Interviewer: A leucine lies at the centre of this helical site on a plasmid stabilization system protein from Lipirellulaceae's namesake family, Lacipirellulaceae.

Target sequence: MSYSVFVTEEAQRQLLSSAVWWAQHRSVEQAERWLAGFESSIAGLSENADRHLLAAEDGSFDFDLRQLNFGVSGKPTHRALFRIHGSVVEVLAVRHLSQRDLKSGDL

Starting 80-residue minibinder: DVRFLKRLLRYLRQEDARGSGLLEVMDMIFSFIEHRYPGDDDEEIRRLYERAKEARENGDAEEFEKALRQFIERLAEKER

This is the structural model for those sequences.
């Protein structure tokens, strides 16, 4: 079964903010590859969202919170946090792996 | 640079269709441009930069998108 993937405005801003910061402070080439690759991974949730494990924060929410890890060159640097509701995948946040666990108030 | 900027332009156009986060995306894109391209020696690049800067200051997302698109096209021409 396939899912409709929806990225919230907050998750989109977090994705863009991370890419722009990386481009400004590290490498535009790596930032572009990261952004393009992460977009492709997120789109792939349409096919495989239910195969992803629950996030470490799962017990803090009234729904199953799942995560998708991504990084350039095979080492994950960021994660997308998402939920599944029927046939819809909703990406709720994009965070660096070094950031604190997400709390429900962070939404 | 051109490839990354084209990707950012697509996000701006997506927000324009929705409207609610448009100014934030515009600010993020301009912060990247401001960091990387102030004082470019190409006169047309400088004009398009200033046009985008003014549009951002005025909150004019339509004008910002137009200036950004032309800015990207000029950068692509220079890189050939």
């Amino acid at each position: 079964m396939s899912y409709s993937v929806f990225v919230t405005e907050e998750a989109q801003r977090q994705l863009l903010s991370s890419a722009v910061w990386w481009a400004q402070h590290r490498s535009v080439e790596q930032a572009e590859r990261w952004l393009a690759g992460f977009e492709s991974s997120i789109a792939g949730l349409s096919e495989n969202a239910d195969r992803h494990l629950l996030a470490a924060e799962d017990g803090s929410f009234d729904f199953d919170l799942r995560q998708l890890n991504f990084g350039v060159s095979g080492k994950p640097t960021h994660r997308a946090l998402f939920r599944i509701h029927g046939s819809v995948v909703e990406v709720l946040a994009v965070r660096h792996l070094s950031q604190r666990d997400l709390k429900s108030g962070d939404l | 640079d051109v490839r990354f900027l084209k990707r950012l332009l697509r996000y701006l156009r997506q927000e324009d269709a929705r409207g609610s986060g448009l100014l934030e995306v515009m600010d993020m894109i301009f912060s990247f441009i401001e960091h990387r391209y102030p004082g470019d020696d190409d006169e047309e690049i400088r004009r398009l930069y200033e046009r985008a800067k003014e549009a951002r200051e005025n909150g004019d997302a339509e004008e910002f998108e137009k200036a950004l698109r032309q800015f990207i096209e000029r950068l692509a021409e220079k890189e050939r």

What is the evidence?

Designer: Every structure and outcome here is computed, and no binding has been measured. The binder meets the target with two helices and their connecting loop. Each candidate is compared with the parent sequence, the best binder so far.

Interviewer: What does R18Y+F32Y do? Loop residue R18 grazes target V7, E9 and Q12, and F32 in helix 2 rests on target A23 and V28.

Designer: It ranks lower, with no reliable binding mode. The added hydroxyl at 32 may suit that nonpolar patch poorly, though either mutation could be responsible.

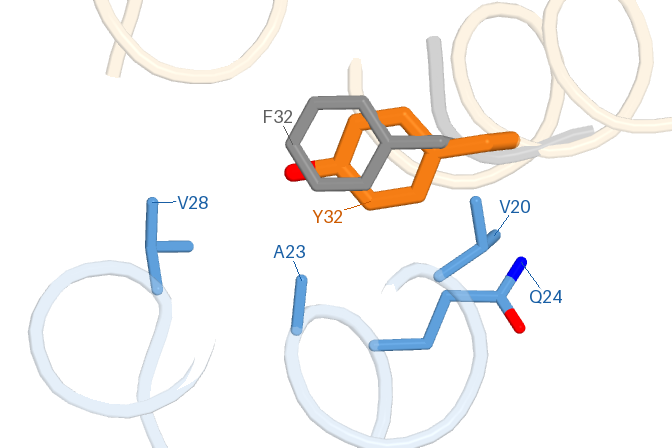
F32Y, with the old side chain gray, the new one orange, and target V20, A23, Q24 and V28 blue. Here and below, any dashes link polar atoms that lie close in one sampled model; the discussion ignores those that don't recur across predictions.

Interviewer: And E24D+F32Q? E24, also in helix 2, forms a salt bridge with target R13.

Designer: This pair is expected to reduce affinity sharply, and the binder's placement becomes uncertain. Aspartate may fall short of the arginine, while glutamine puts a polar amide on a hydrophobic surface.

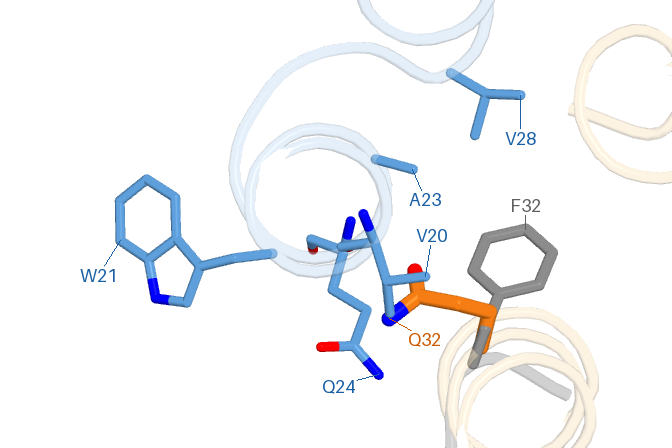
F32Q, overlaid on the parent pose, near target V20, A23 and V28.

Interviewer: In R3Y+S20R, helix 1's R3 lies against target E32, and helix 2's S20 hydrogen-bonds to target E9. What happens?

Designer: The candidate ranks far lower and has no convincing fit. Tyrosine removes a positive charge beside a glutamate, and arginine may be too bulky for serine's place.

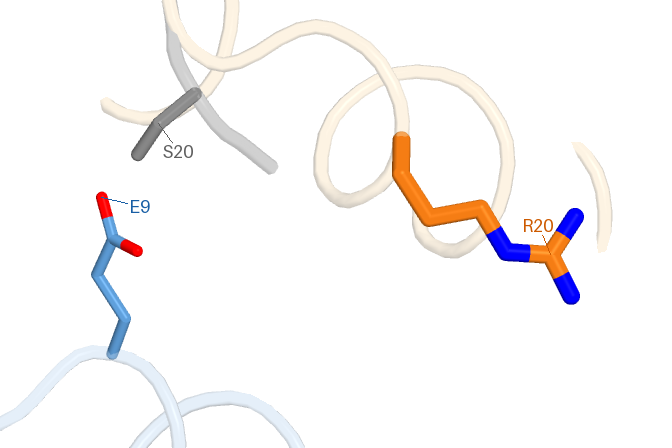
S20R, overlaid on the parent pose, beside target E9.

Interviewer: What about R7N+S20H? R7 in helix 1 bridges target E32 and E39 while lying across L35 and A36.

Designer: It is expected to reduce affinity, leaving the complex poorly defined. A short, neutral asparagine probably cannot span both glutamates, although histidine may contribute.

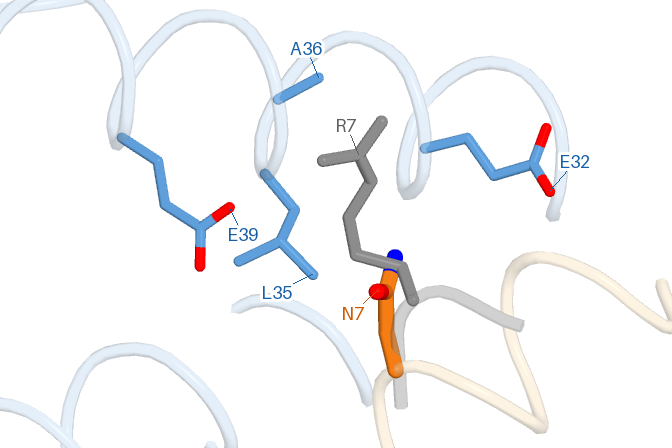
R7N among target E32, L35, A36 and E39.

Interviewer: Take L8M+R36F. L8 in helix 1 brushes target L16 and V20, and R36 in helix 2 touches target V28.

Designer: This ranks higher and becomes the parent sequence. M8 settles against target L16, the central leucine, and F36 covers target A23, Q24 and V28. Elsewhere, binder D16's backbone gains a hydrogen bond to target E9, while binder E15 and S20 lose their hydrogen bonds. Broader hydrophobic contact plausibly outweighs those losses, but neither mutation can be credited alone.

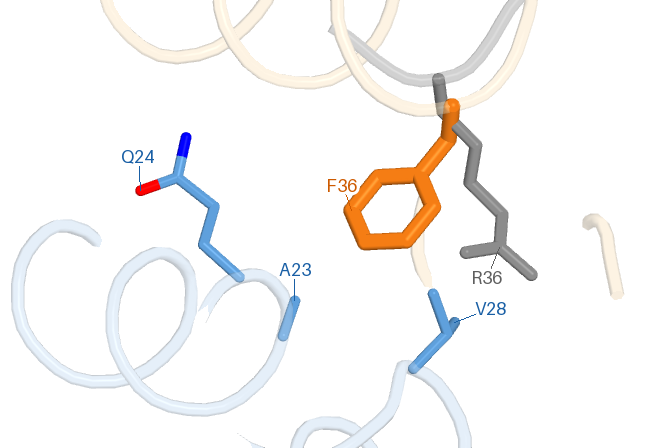
R36F beside target A23, Q24 and V28.

Interviewer: How does Y11F+D16S fare? Besides that loop aspartate, it changes helix 1's Y11, which touches target Q12, L15, L16 and L35 and hydrogen-bonds to E39.

Designer: It ranks far lower, without a dependable pose. Phenylalanine keeps the ring but lacks the hydroxyl, suggesting that hydrogen bond matters. Serine could also alter the loop.

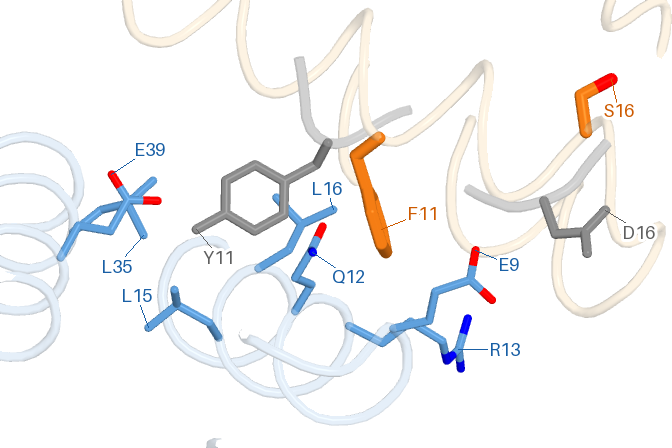
Y11F+D16S with target E9, Q12, L16 and E39.

Interviewer: R7S+F32H changes the arginine between target E32 and E39 and the ring on target A23 and V28. What is predicted?

Designer: Together they are expected to reduce affinity greatly, and no clear arrangement emerges. Both the salt bridges and the hydrophobic packing probably suffer.

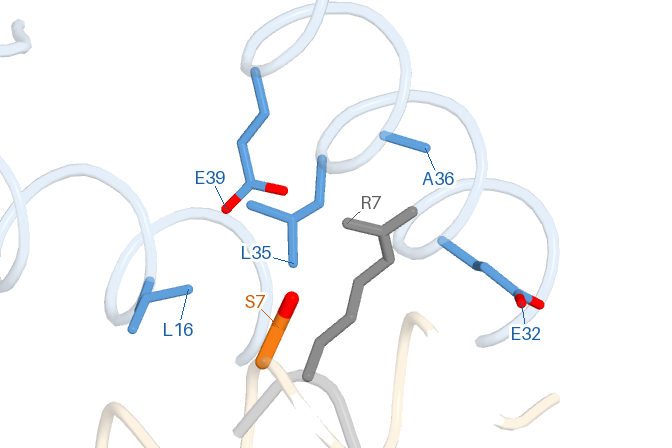
R7S near target E32, L35, A36 and E39.

Interviewer: And R10M+E15P? R10 in helix 1 pairs with target E39, and E15 in the loop with target R13.

Designer: That candidate ranks far lower and cannot be placed reliably. Neither replacement can form a salt bridge, and proline may distort the loop.

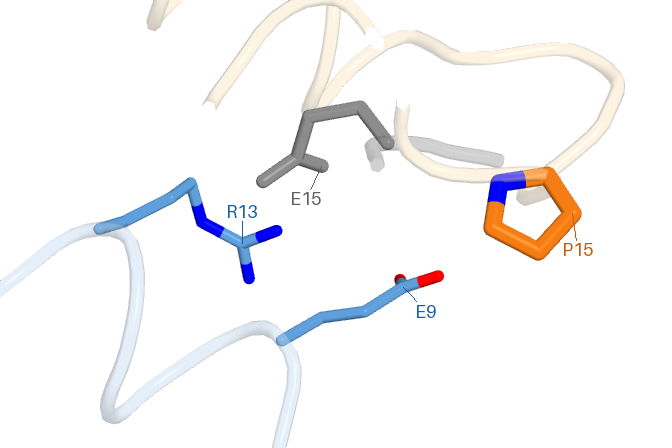
E15P, overlaid on the parent pose, near target E9 and R13.

Interviewer: Consider R3K+F4L in helix 1. R3 now just skims target E32, while F4 contacts target A19, A23, V28, A31 and E32.

Designer: The pair is expected to enhance affinity and is carried forward. K3 rests on target E32, L4 retains target V28, A31 and E32, and binder R7 shifts its packing from target E32 to E39. Leucine touches less, so the gain may reflect an easier fit, or the lysine.

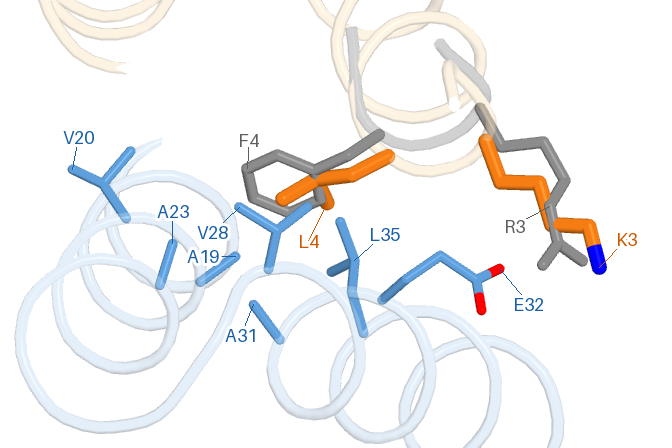
R3K+F4L beside target V28, A31 and E32.

Interviewer: What follows from L4M+E24F, replacing that leucine and the partner of target R13?

Designer: It ranks far lower, with the binding mode unresolved. Losing the salt bridge is a likely cost, and flexible methionine may fit less snugly than leucine.

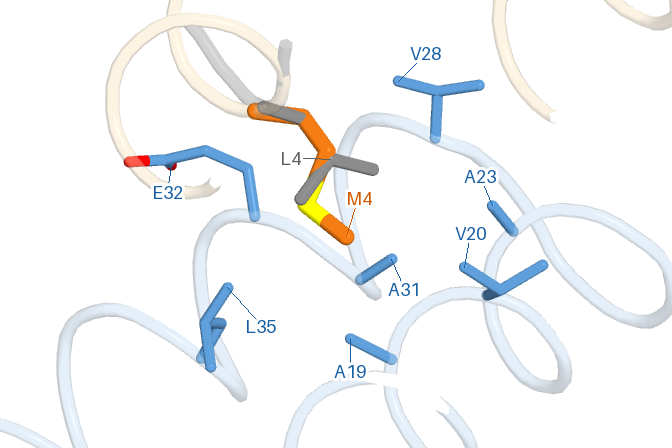
L4M near target V28, A31 and E32.

Interviewer: And L4V+E24R, at those same contacts?

Designer: These are expected to reduce affinity steeply, again without a trustworthy pose. Arginine probably repels target R13, and valine has less reach and favors helices less than leucine.

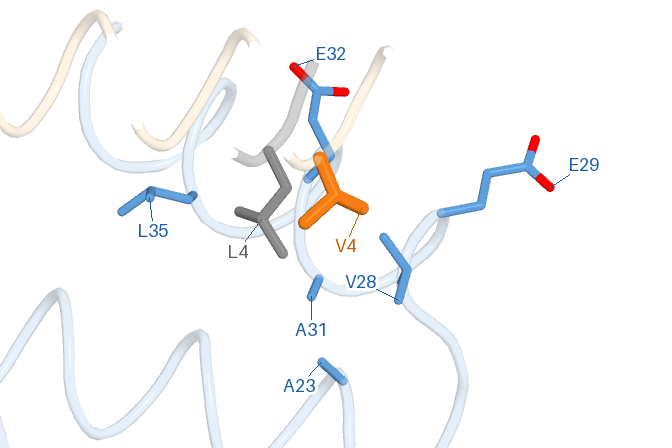
L4V, overlaid on the parent pose, near target V28, A31 and E32.

Interviewer: L22H+V25W falls in helix 2, where L22 has no consistent target contact and V25 touches target L16. How does it compare?

Designer: It ranks far lower, and its position is uncertain. Tryptophan may crowd the centre of the interface, or histidine may disturb the binder's own fold.

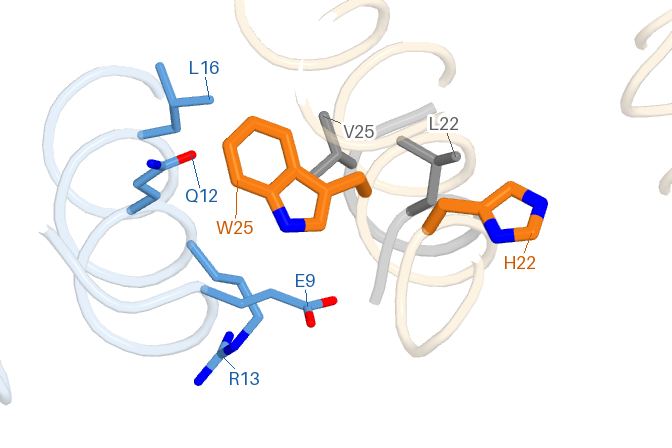
L22H+V25W with target E9, Q12, R13 and L16.

Interviewer: What about R7G+F32I? R7 still bridges target E32 and E39, and F32 now leans only on target V28.

Designer: The candidate ranks far lower, yielding no credible complex. Glycine removes the bridging side chain and may loosen the helix, while isoleucine lacks the ring's flat face.

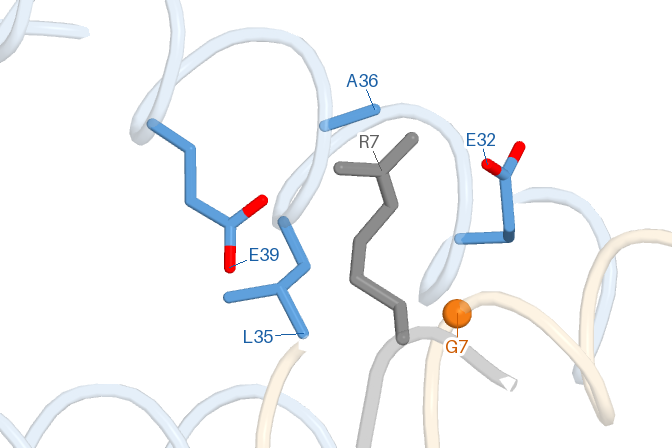
R7G, overlaid on the parent pose, near target E32, L35, A36 and E39.

Interviewer: E15D+F32W changes the same ring, plus a loop residue that currently has no stable target partner. The result?

Designer: It is expected to reduce affinity substantially, and the new contacts cannot be read with confidence. Since E15D is conservative, oversized tryptophan is the likelier cause, though it is not isolated.

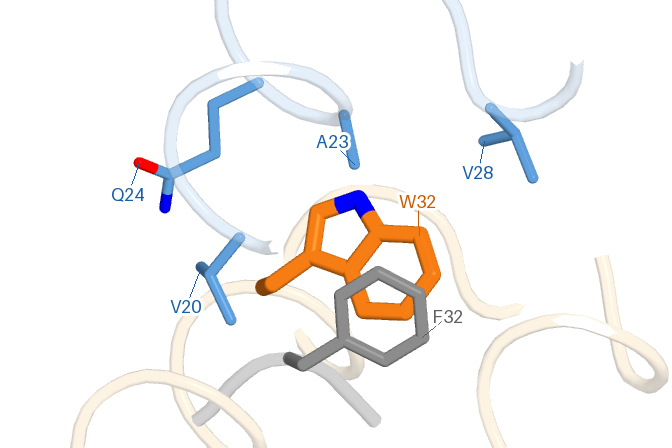
F32W beside target V20, A23, Q24 and V28.

Interviewer: How about V25I+M28V? Both helix 2 residues touch target L16, and M28 also reaches target S17.

Designer: Ranking higher, it becomes the parent sequence. I25 meets target Q12 and R13, V28 stays on target L16, and binder F32 gains target V20. However, binder Y11 loses target L35, and binder E24 nears the like-charged target E10. Redistributing bulk may seat the helix better overall.

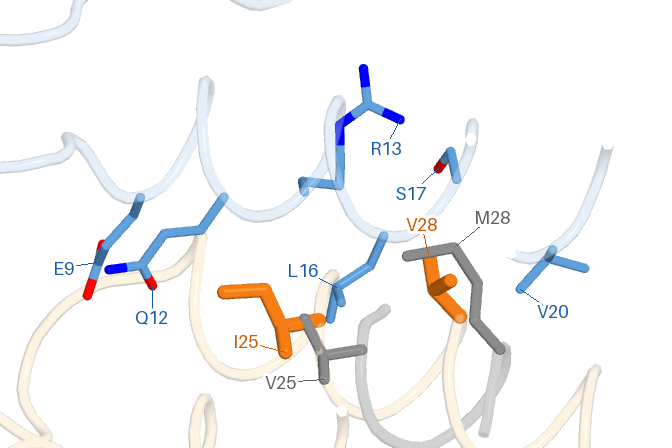
V25I+M28V with target Q12, R13, L16 and S17.

Interviewer: And D1M+E15M, two loop positions without lasting target contacts?

Designer: That ranks lower. M1 grazes target V28 and M15 lies against target E9, while binder I25 gains target L16 and binder Y11 loses target L15. These contacts do not clearly explain the decline.

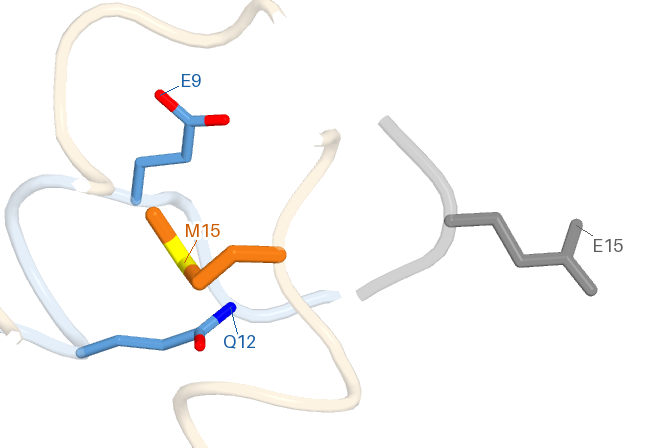
E15M, with the parent overlaid on the new pose, near target E9 and Q12.

Interviewer: What does L4F+G21P do? L4 sits on target V28, A31 and E32, and G21 in helix 2 hardly reaches target E9.

Designer: It is expected to reduce affinity considerably. F4 regains target A19 and P21 contacts target E9, so added contact is not enough. Proline may strain the backbone, and the result also fits a preference for leucine at 4.

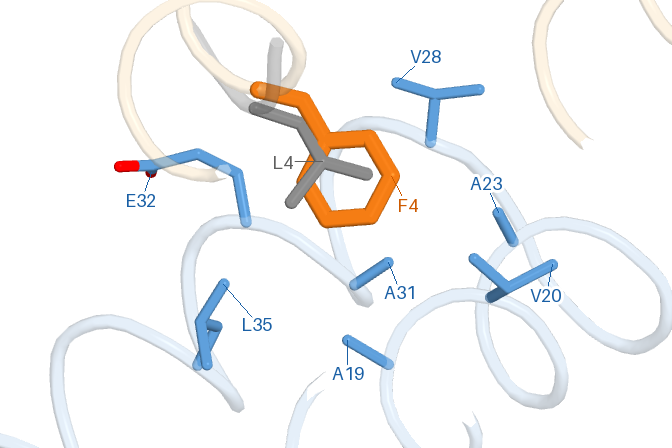
L4F beside target A19, V28, A31 and E32.

Interviewer: Which design is best overall?

Designer: The one carrying R3K+F4L+L8M+V25I+M28V+R36F. It ranks far higher than the start, with a confidently predicted interface.

Final sequence: DVKLLKRMLRYLRQEDARGSGLLEIMDVIFSFIEHFYPGDDDEEIRRLYERAKEARENGDAEEFEKALRQFIERLAEKER

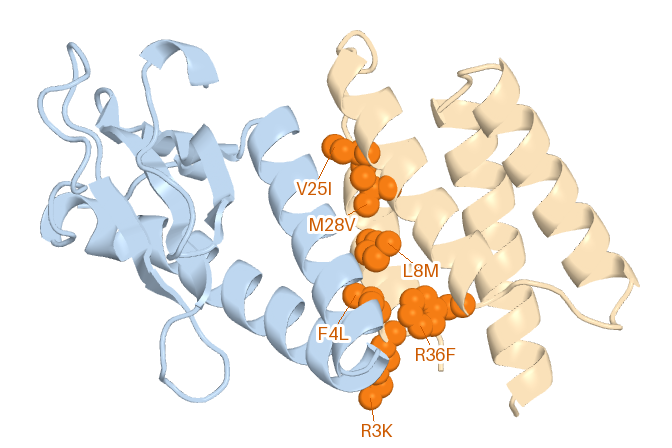
The final complex, target pale blue and binder pale orange, with side chains that differ from the start as orange spheres.

Interviewer: So what does this target want from a binder?

Designer: The predictions favor a hydrophobic centre with matched charges around it. Moderately sized nonpolar side chains, binder M8, V28 and I29, surround target L16, with binder I25 alongside on target Q12 and R13. Binder L4, F32 and F36 cover the patch around target V28, with leucine preferred at 4 and plain phenyl rings at the other two.

Among the polar contacts, they favor binder R7 spanning target E32 and E39, with K3 beside the former and R10 and the Y11 hydroxyl engaging the latter. Binder E24 supplies the negative charge for target R13, and binder Q14 hydrogen-bonds to target Q12.

They disfavor shortening binder R7, removing the hydroxyl at 11, replacing E24 or F32, tryptophan at 25, and proline in or near the connecting loop. Because the mutations all come in pairs, each single-position preference remains an inference, best supported at 7, 24 and 32, where several different replacements point the same way.